Reshaping a nanobody interface against the toxin RelE

The surface we are looking at combines a helical patch, carrying aromatic and aliphatic side chains, with neighbouring loops rich in polar groups. It belongs to the addiction module toxin RelE from Hyphomicrobiales, and the binder that covers it is a nanobody.

The target sequence, possibly one domain of the protein, is: MKLVWTARAKADLRAIALYVADFSPTAALALVRRLRSAAAQLVDYPHSGRAGRVEETRELVVAGTSYILPYRVRDGRVEILAVLHASRQWPGQL

The starting nanobody is: ELQLVESGGGLVQAGGSLTVSCAASGDGFSTIVMGWSRQAPGKERELVAEIFNSITINYADTVKGRFTISRDNAKNTLYLQMNSLKPEDTAMYYCAALYKYRNVLKIHWGQGTQVTVSG

Structure prediction before any mutation:
Amino acid sequence: MKLVWTARAKADLRAIALYVADFSPTAALALVRRLRSAAAQLVDYPHSGRAGRVEETRELVVAGTSYILPYRVRDGRVEILAVLHASRQWPGQL
Amino acid sequence: ELQLVESGGGLVQAGGSLTVSCAASGDGFSTIVMGWSRQAPGKERELVAEIFNSITINYADTVKGRFTISRDNAKNTLYLQMNSLKPEDTAMYYCAALYKYRNVLKIHWGQGTQVTVSG
């Protein structure tokens, strides 16, 4: 099982890192590492997220953050589709 | 939501000391990181000191050994004790917090307090 970050998901992660780094580069790095670590765990546990709002997707709520990783599992890959802030796109905005 | 109000800035002679304070107010929030940044005229804002989870402290190399950050959780107040001040420390000092409000991560910046070091 491979982990893939889509172009949208990479852009989201960059935007989040830049937002937090405007105050605290250390906090930004810690958040990015936590989001990447949570995504990596889906390789071993691809069904650990909840059912997504979009058909054939799932959502991982990243504990200790306000972020959700919408993803899908297909063709032997876990594909991270976006990095969403829970309040901005909650509910039904995926 | 969180409000941050800085105070304690002013004019001080080189080699002197000054403490700036940041009073946090509001309801329904929890802070993750609080800290002080400064901006001198014509320069980019720089992080001076920060506290993570009220335990882990970071300082910029330029202030290590001279500045001390602390927090009084009972008063919801962040302090920066500045000793051995130099003219180069002259800047607007801003309090900031990374915090959670209704499960949303936010950053809030105070309005700033001016510190001027003469001589």

All structures here are predictions, and each effect on binding is computed from the modelled interface, not measured. Residues are numbered sequentially along each chain, without an antibody numbering scheme.

At the start, the nanobody's V33, L47, A96, L98, I107 and W109 gather around the target's F23, while its framework residue R45 forms a salt bridge with the target's D22. CDR2 meets the target's S24, T26 and A27, and CDR3 reaches the loops. Every mutation is in the nanobody, and each variant is built on and compared with the working design, the best so far.

We begin with A96S and L105Y. In CDR3, A96 rests against the target's F23, and L105 makes backbone hydrogen bonds to the target's S66 and H85. The pair is predicted to impair binding severely. No reliable complex emerges, so we can only infer that a hydroxyl beside F23, a bulky ring by the loops, or both fit poorly.

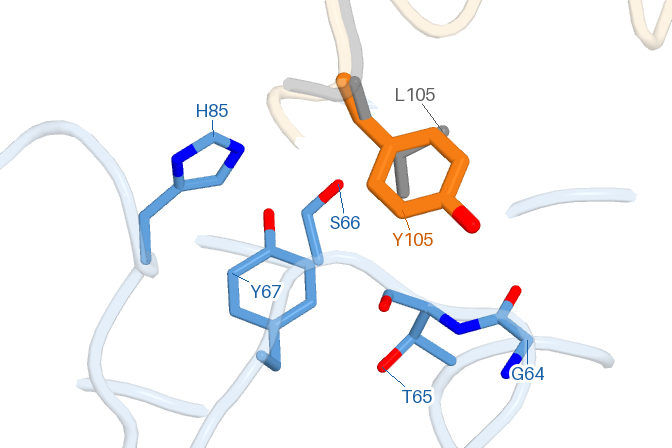
L105Y is overlaid on the earlier pose, with the old side chain gray, the new one orange and target residues including S66, Y67 and H85 blue. Only one of the repeated predictions is pictured each time, with dashes for its possible hydrogen bonds; the discussion ignores those that don't recur across predictions.

Next come V33W in CDR1 and F52L in CDR2. The valine touches the target's F23, and the phenylalanine covers its T26 and A27. We expect sharply reduced affinity. The nanobody cannot be placed with confidence; tryptophan may crowd F23, and leucine may cover the helix less well.

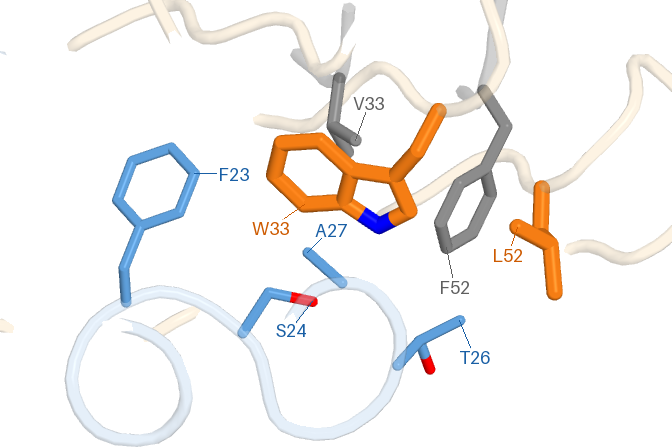
V33W and F52L appear with the target's F23, S24, T26 and A27.

Now take G35S with V104F. G35 in CDR1 grazes the target's F23, while V104 in CDR3 leans on the target's H85. This variant is predicted to impair binding greatly, and its position is uncertain. Both mutations add volume, perhaps where there is little room.

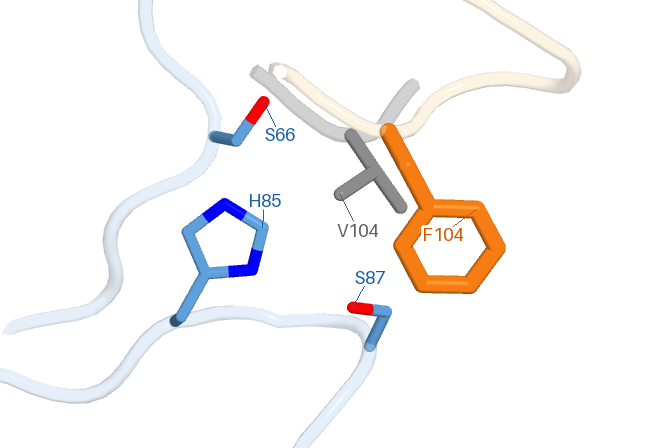
V104F is laid onto the earlier pose near the target's S66, H85 and S87.

Consider I55G and V104P. I55 in CDR2 has no lasting contact with RelE, and V104 lies against the target's H85. Together they are expected to enhance affinity, and both enter the working design. Neither new residue holds a steady contact, so the contacts do not explain the gain. Glycine frees the backbone and proline restricts it, so either could act through loop shape.

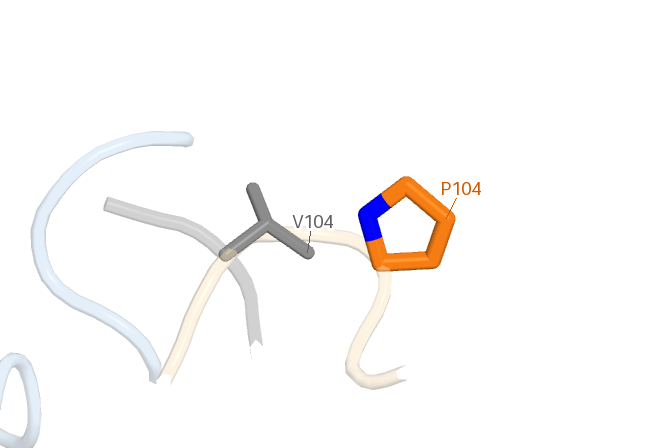
V104P is shown with the old binder laid onto the new pose and no target residue close enough to draw.

On that background come R102G and L105Q, both in CDR3. R102 has no consistent partner, and L105 now only brushes the target's Y19, V20 and Y67. The prediction is impaired binding, so neither is kept. G102 skims the target's S66, and Q105 settles against its Y67 and H85. Partly burying a polar amide may cost more than those contacts return, or glycine may loosen the loop.

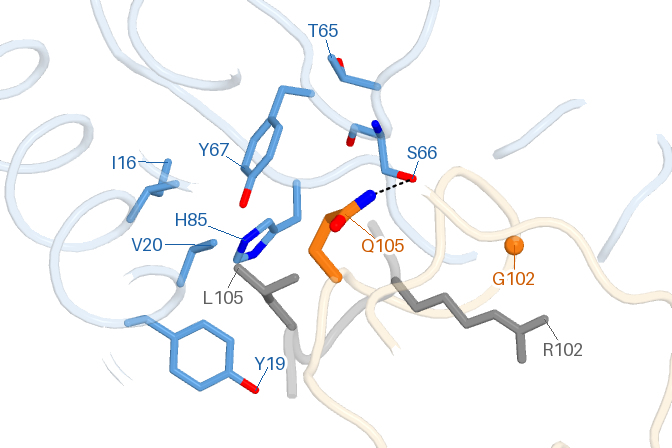
L105Q and R102G appear with target residues including Y19, V20, S66, Y67 and H85.

The next variant pairs S30P with F52H. S30 in CDR1 makes no steady contact, whereas F52 lies over the target's T26 and A27. This combination is expected to reduce affinity. P30 remains unengaged and H52 keeps the same neighbours, so the more polar ring may simply suit them less well, though the proline could also contribute.

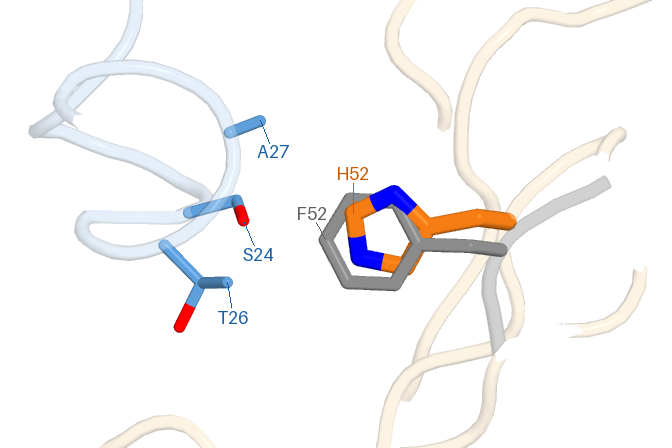
F52H is shown beside the target's S24, T26 and A27.

F52V changes that same ring over T26 and A27, this time with A97M at a CDR3 position that lightly touches the target's F23. Binding is predicted to be impaired. M97 stays marginal, while V52 loses steady contact, suggesting that valine is too short to reach the helix.

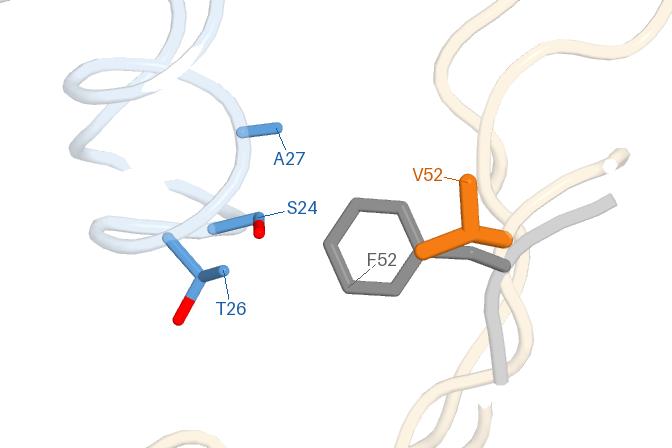
F52V appears with the target's S24, T26 and A27.

We turn to N58Y and I107W. N58 in CDR2 just reaches the target's T26. I107 in CDR3 nestles among the target's Y19, V20 and F23, with a backbone hydrogen bond to Y19. Expected affinity falls steeply, and no dependable pose is found. Plausibly, an indole is too large for the space that isoleucine fills, although the tyrosine's part is unknown.

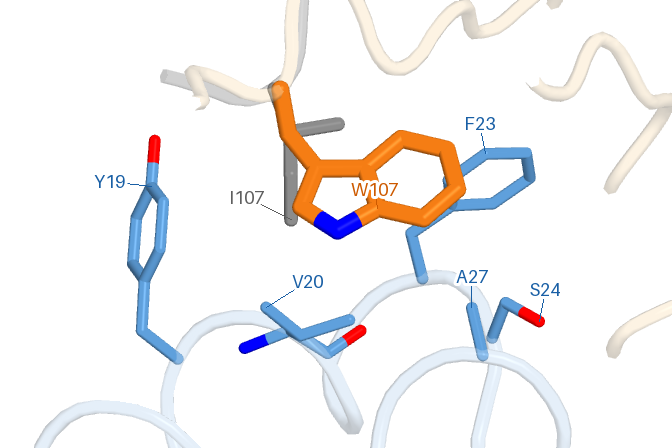
I107W is overlaid on the earlier pose among target residues including Y19, V20 and F23.

What about V33Y with G35S? Both CDR1 positions border the target's F23, the valine closely and the glycine faintly. They are predicted to impair binding heavily. The nanobody adopts a different pose, with Y33 against the target's L18 and S35 lacking a regular partner. Added bulk may leave too little room for F23 in its original pocket.

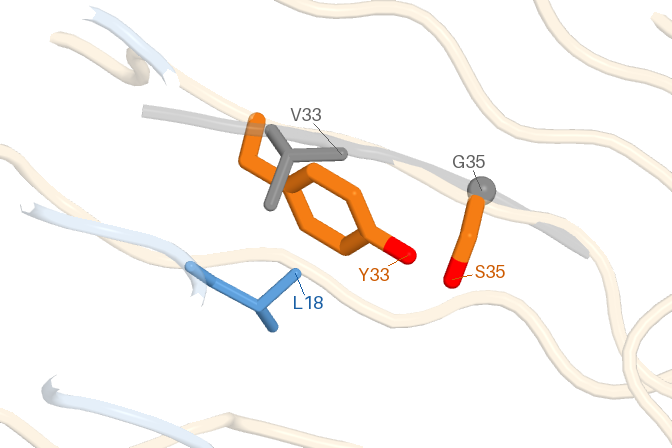
V33Y and G35S appear with the target's L18, the old binder laid onto the new pose.

Within CDR2, we now have E50D and F52W. E50 hydrogen bonds to the target's S24 and T26, next to where F52 meets T26 and A27. A large reduction in affinity is expected. The binding geometry is unresolved, but aspartate may fall short of the hydroxyls, and tryptophan may be too broad.

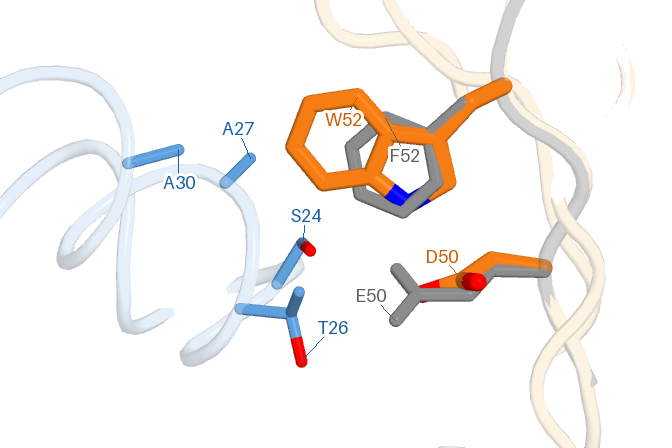
F52W and E50D are laid onto the earlier pose by the target's S24, T26, A27 and A30.

Next are K100I and P104V, the latter restoring the starting valine. Neither of the outgoing CDR3 residues touches RelE consistently. The pair is predicted to improve binding and joins I55G in the working design. I100 sits against the target's T65 and S66, V104 brushes its S66, H85 and S87, and the nanobody's L105 regains a backbone hydrogen bond to S66. Isoleucine may offer a nonpolar surface to the threonine, while removing proline may let the backbone realign. We cannot separate the two.

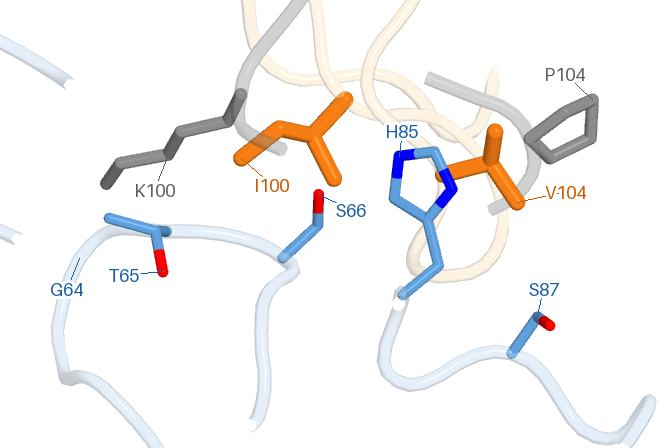
P104V and K100I appear near the target's T65, S66, H85 and S87, the old binder laid onto the new pose.

From here we look at L105N with K106V. Besides its bond to S66, L105 rests on the target's Y67, and its CDR3 neighbour K106 grazes the target's Y19. These mutations are expected to reduce affinity greatly. With no trustworthy complex to inspect, the loss of a nonpolar partner for Y67 is only a possible cause.

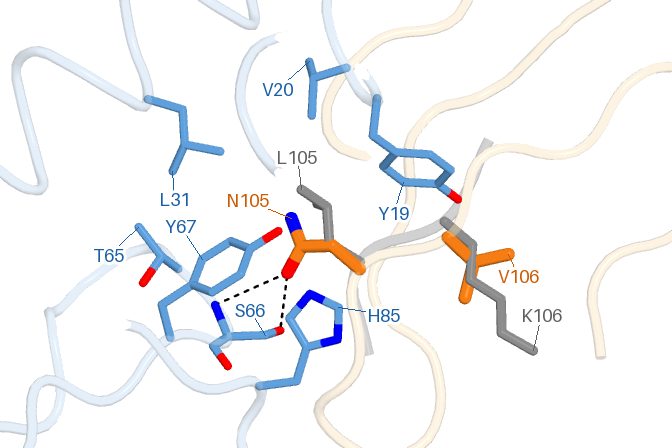
L105N and K106V are shown with target residues including Y19, S66 and Y67.

Another variant combines L105N with V104L. The old L105 engages the target's S66 and Y67, and V104 lightly meets its S66, H85 and S87. The predicted impairment is large. Yet L104 lies against H85, and N105 touches Y67, makes backbone hydrogen bonds to S66 and H85, and bonds further with S66. Such bonds may merely replace those made with water, without making up for leucine's hydrophobic burial.

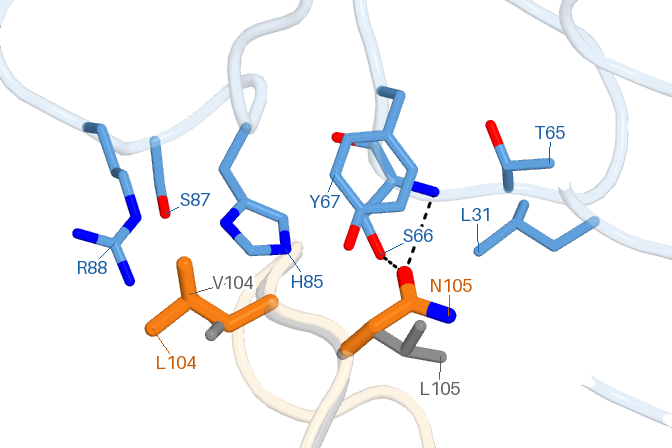
L105N and V104L appear with target residues including S66, Y67, H85 and S87.

Now consider E50I and V104I. The glutamate bonds to the target's S24 and T26, and the valine skims the target's loops. Binding is predicted to suffer badly, and the model settles on no clear placement. Isoleucine's side chain cannot accept hydrogen bonds, which makes position 50 a likely cause, though it is not changed alone.

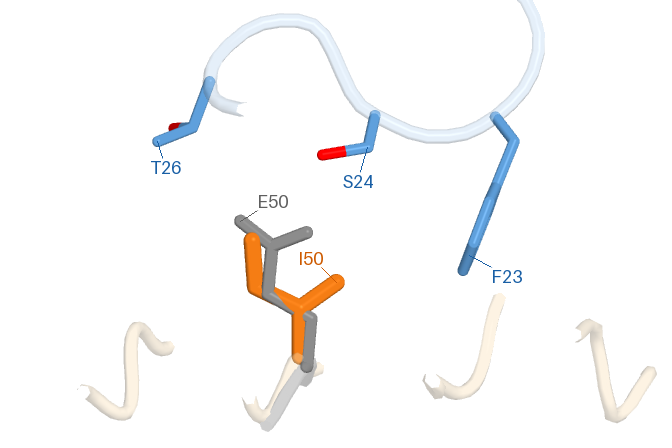
E50I is overlaid on the earlier pose beside the target's F23, S24 and T26.

N103G and I107T both fall in CDR3. N103 has glancing contacts with the target's S66, H85, A86 and S87, while I107 fits against its Y19, V20 and F23. We expect much lower affinity, and the pose is in doubt. Threonine may be too small and polar for that hydrophobic patch, and glycine may add unhelpful flexibility.

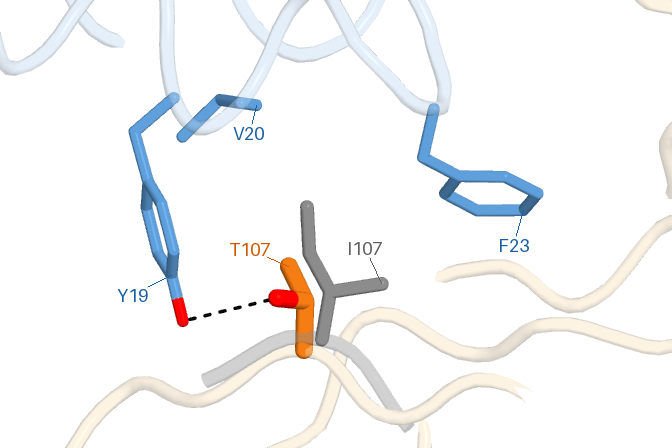
I107T is shown with the target's Y19, V20 and F23.

Take M34F together with L105Y. M34 in CDR1 is at the fringe of the target's F23, and L105 meets its S66 and Y67. This variant is predicted to impair binding strongly. F34 remains peripheral, and the nanobody's V33 gains contact with F23. Y105 lies against S66 and Y67 but lacks the backbone hydrogen bond, perhaps because the ring displaces the loop.

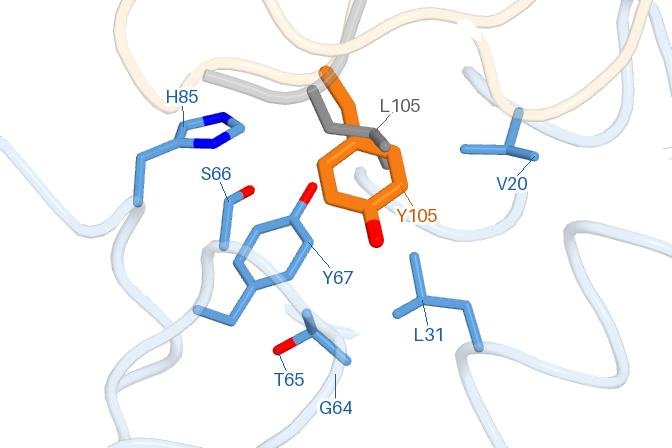
L105Y appears among target residues including S66, Y67 and H85.

Then there are G35A and I100S. G35 is just within reach of the target's F23, and I100 covers its T65 and S66. The pair is expected to reduce affinity substantially, and no convincing arrangement emerges. Even a methyl group may crowd position 35, while serine would give up isoleucine's nonpolar surface.

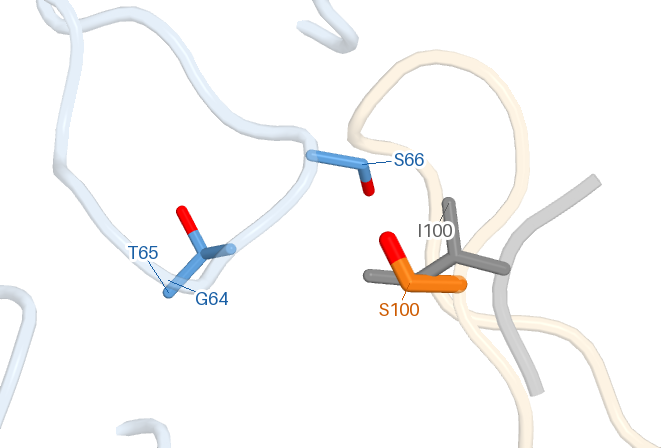
I100S is laid onto the earlier pose near the target's G64, T65 and S66.

The best design overall therefore carries I55G and K100I, with valine back at 104. It is predicted to bind far better than the start, and its modelled interface is moderately confident.

Its sequence is: ELQLVESGGGLVQAGGSLTVSCAASGDGFSTIVMGWSRQAPGKERELVAEIFNSGTINYADTVKGRFTISRDNAKNTLYLQMNSLKPEDTAMYYCAALYIYRNVLKIHWGQGTQVTVSG

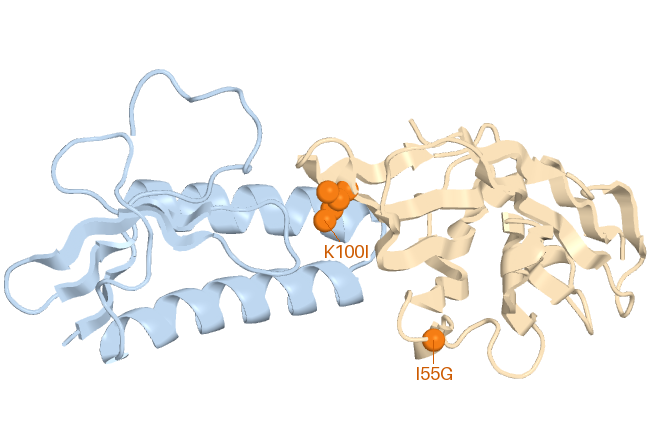
The whole final complex shows the target in pale blue and the binder in pale orange, with side chains that differ from the start as orange spheres.

So what does this target want? Because the mutations come in pairs, single-position preferences remain inferences. The predictions favor a hydrophobic pocket for the target's F23, built from the nanobody's L47, A96, L98, I107 and W109, with I107 also holding the target's Y19 and V20. Around that pocket, the favored design has arginine at 45 for the target's D22, glutamate at 50 for its S24 and T26, and phenylalanine at 52 over its T26 and A27.

Along the target's T65, S66 and Y67, the predictions favor aliphatic side chains, isoleucine at 100 and leucine at 105, on a backbone able to hydrogen bond to S66. They disfavor large rings at the nanobody's positions 33 and 107, anything tried in place of glycine at 35, a shorter or nonpolar residue at 50, and polar replacements at 96, 105 and 107, even where a replacement brings extra hydrogen bonds.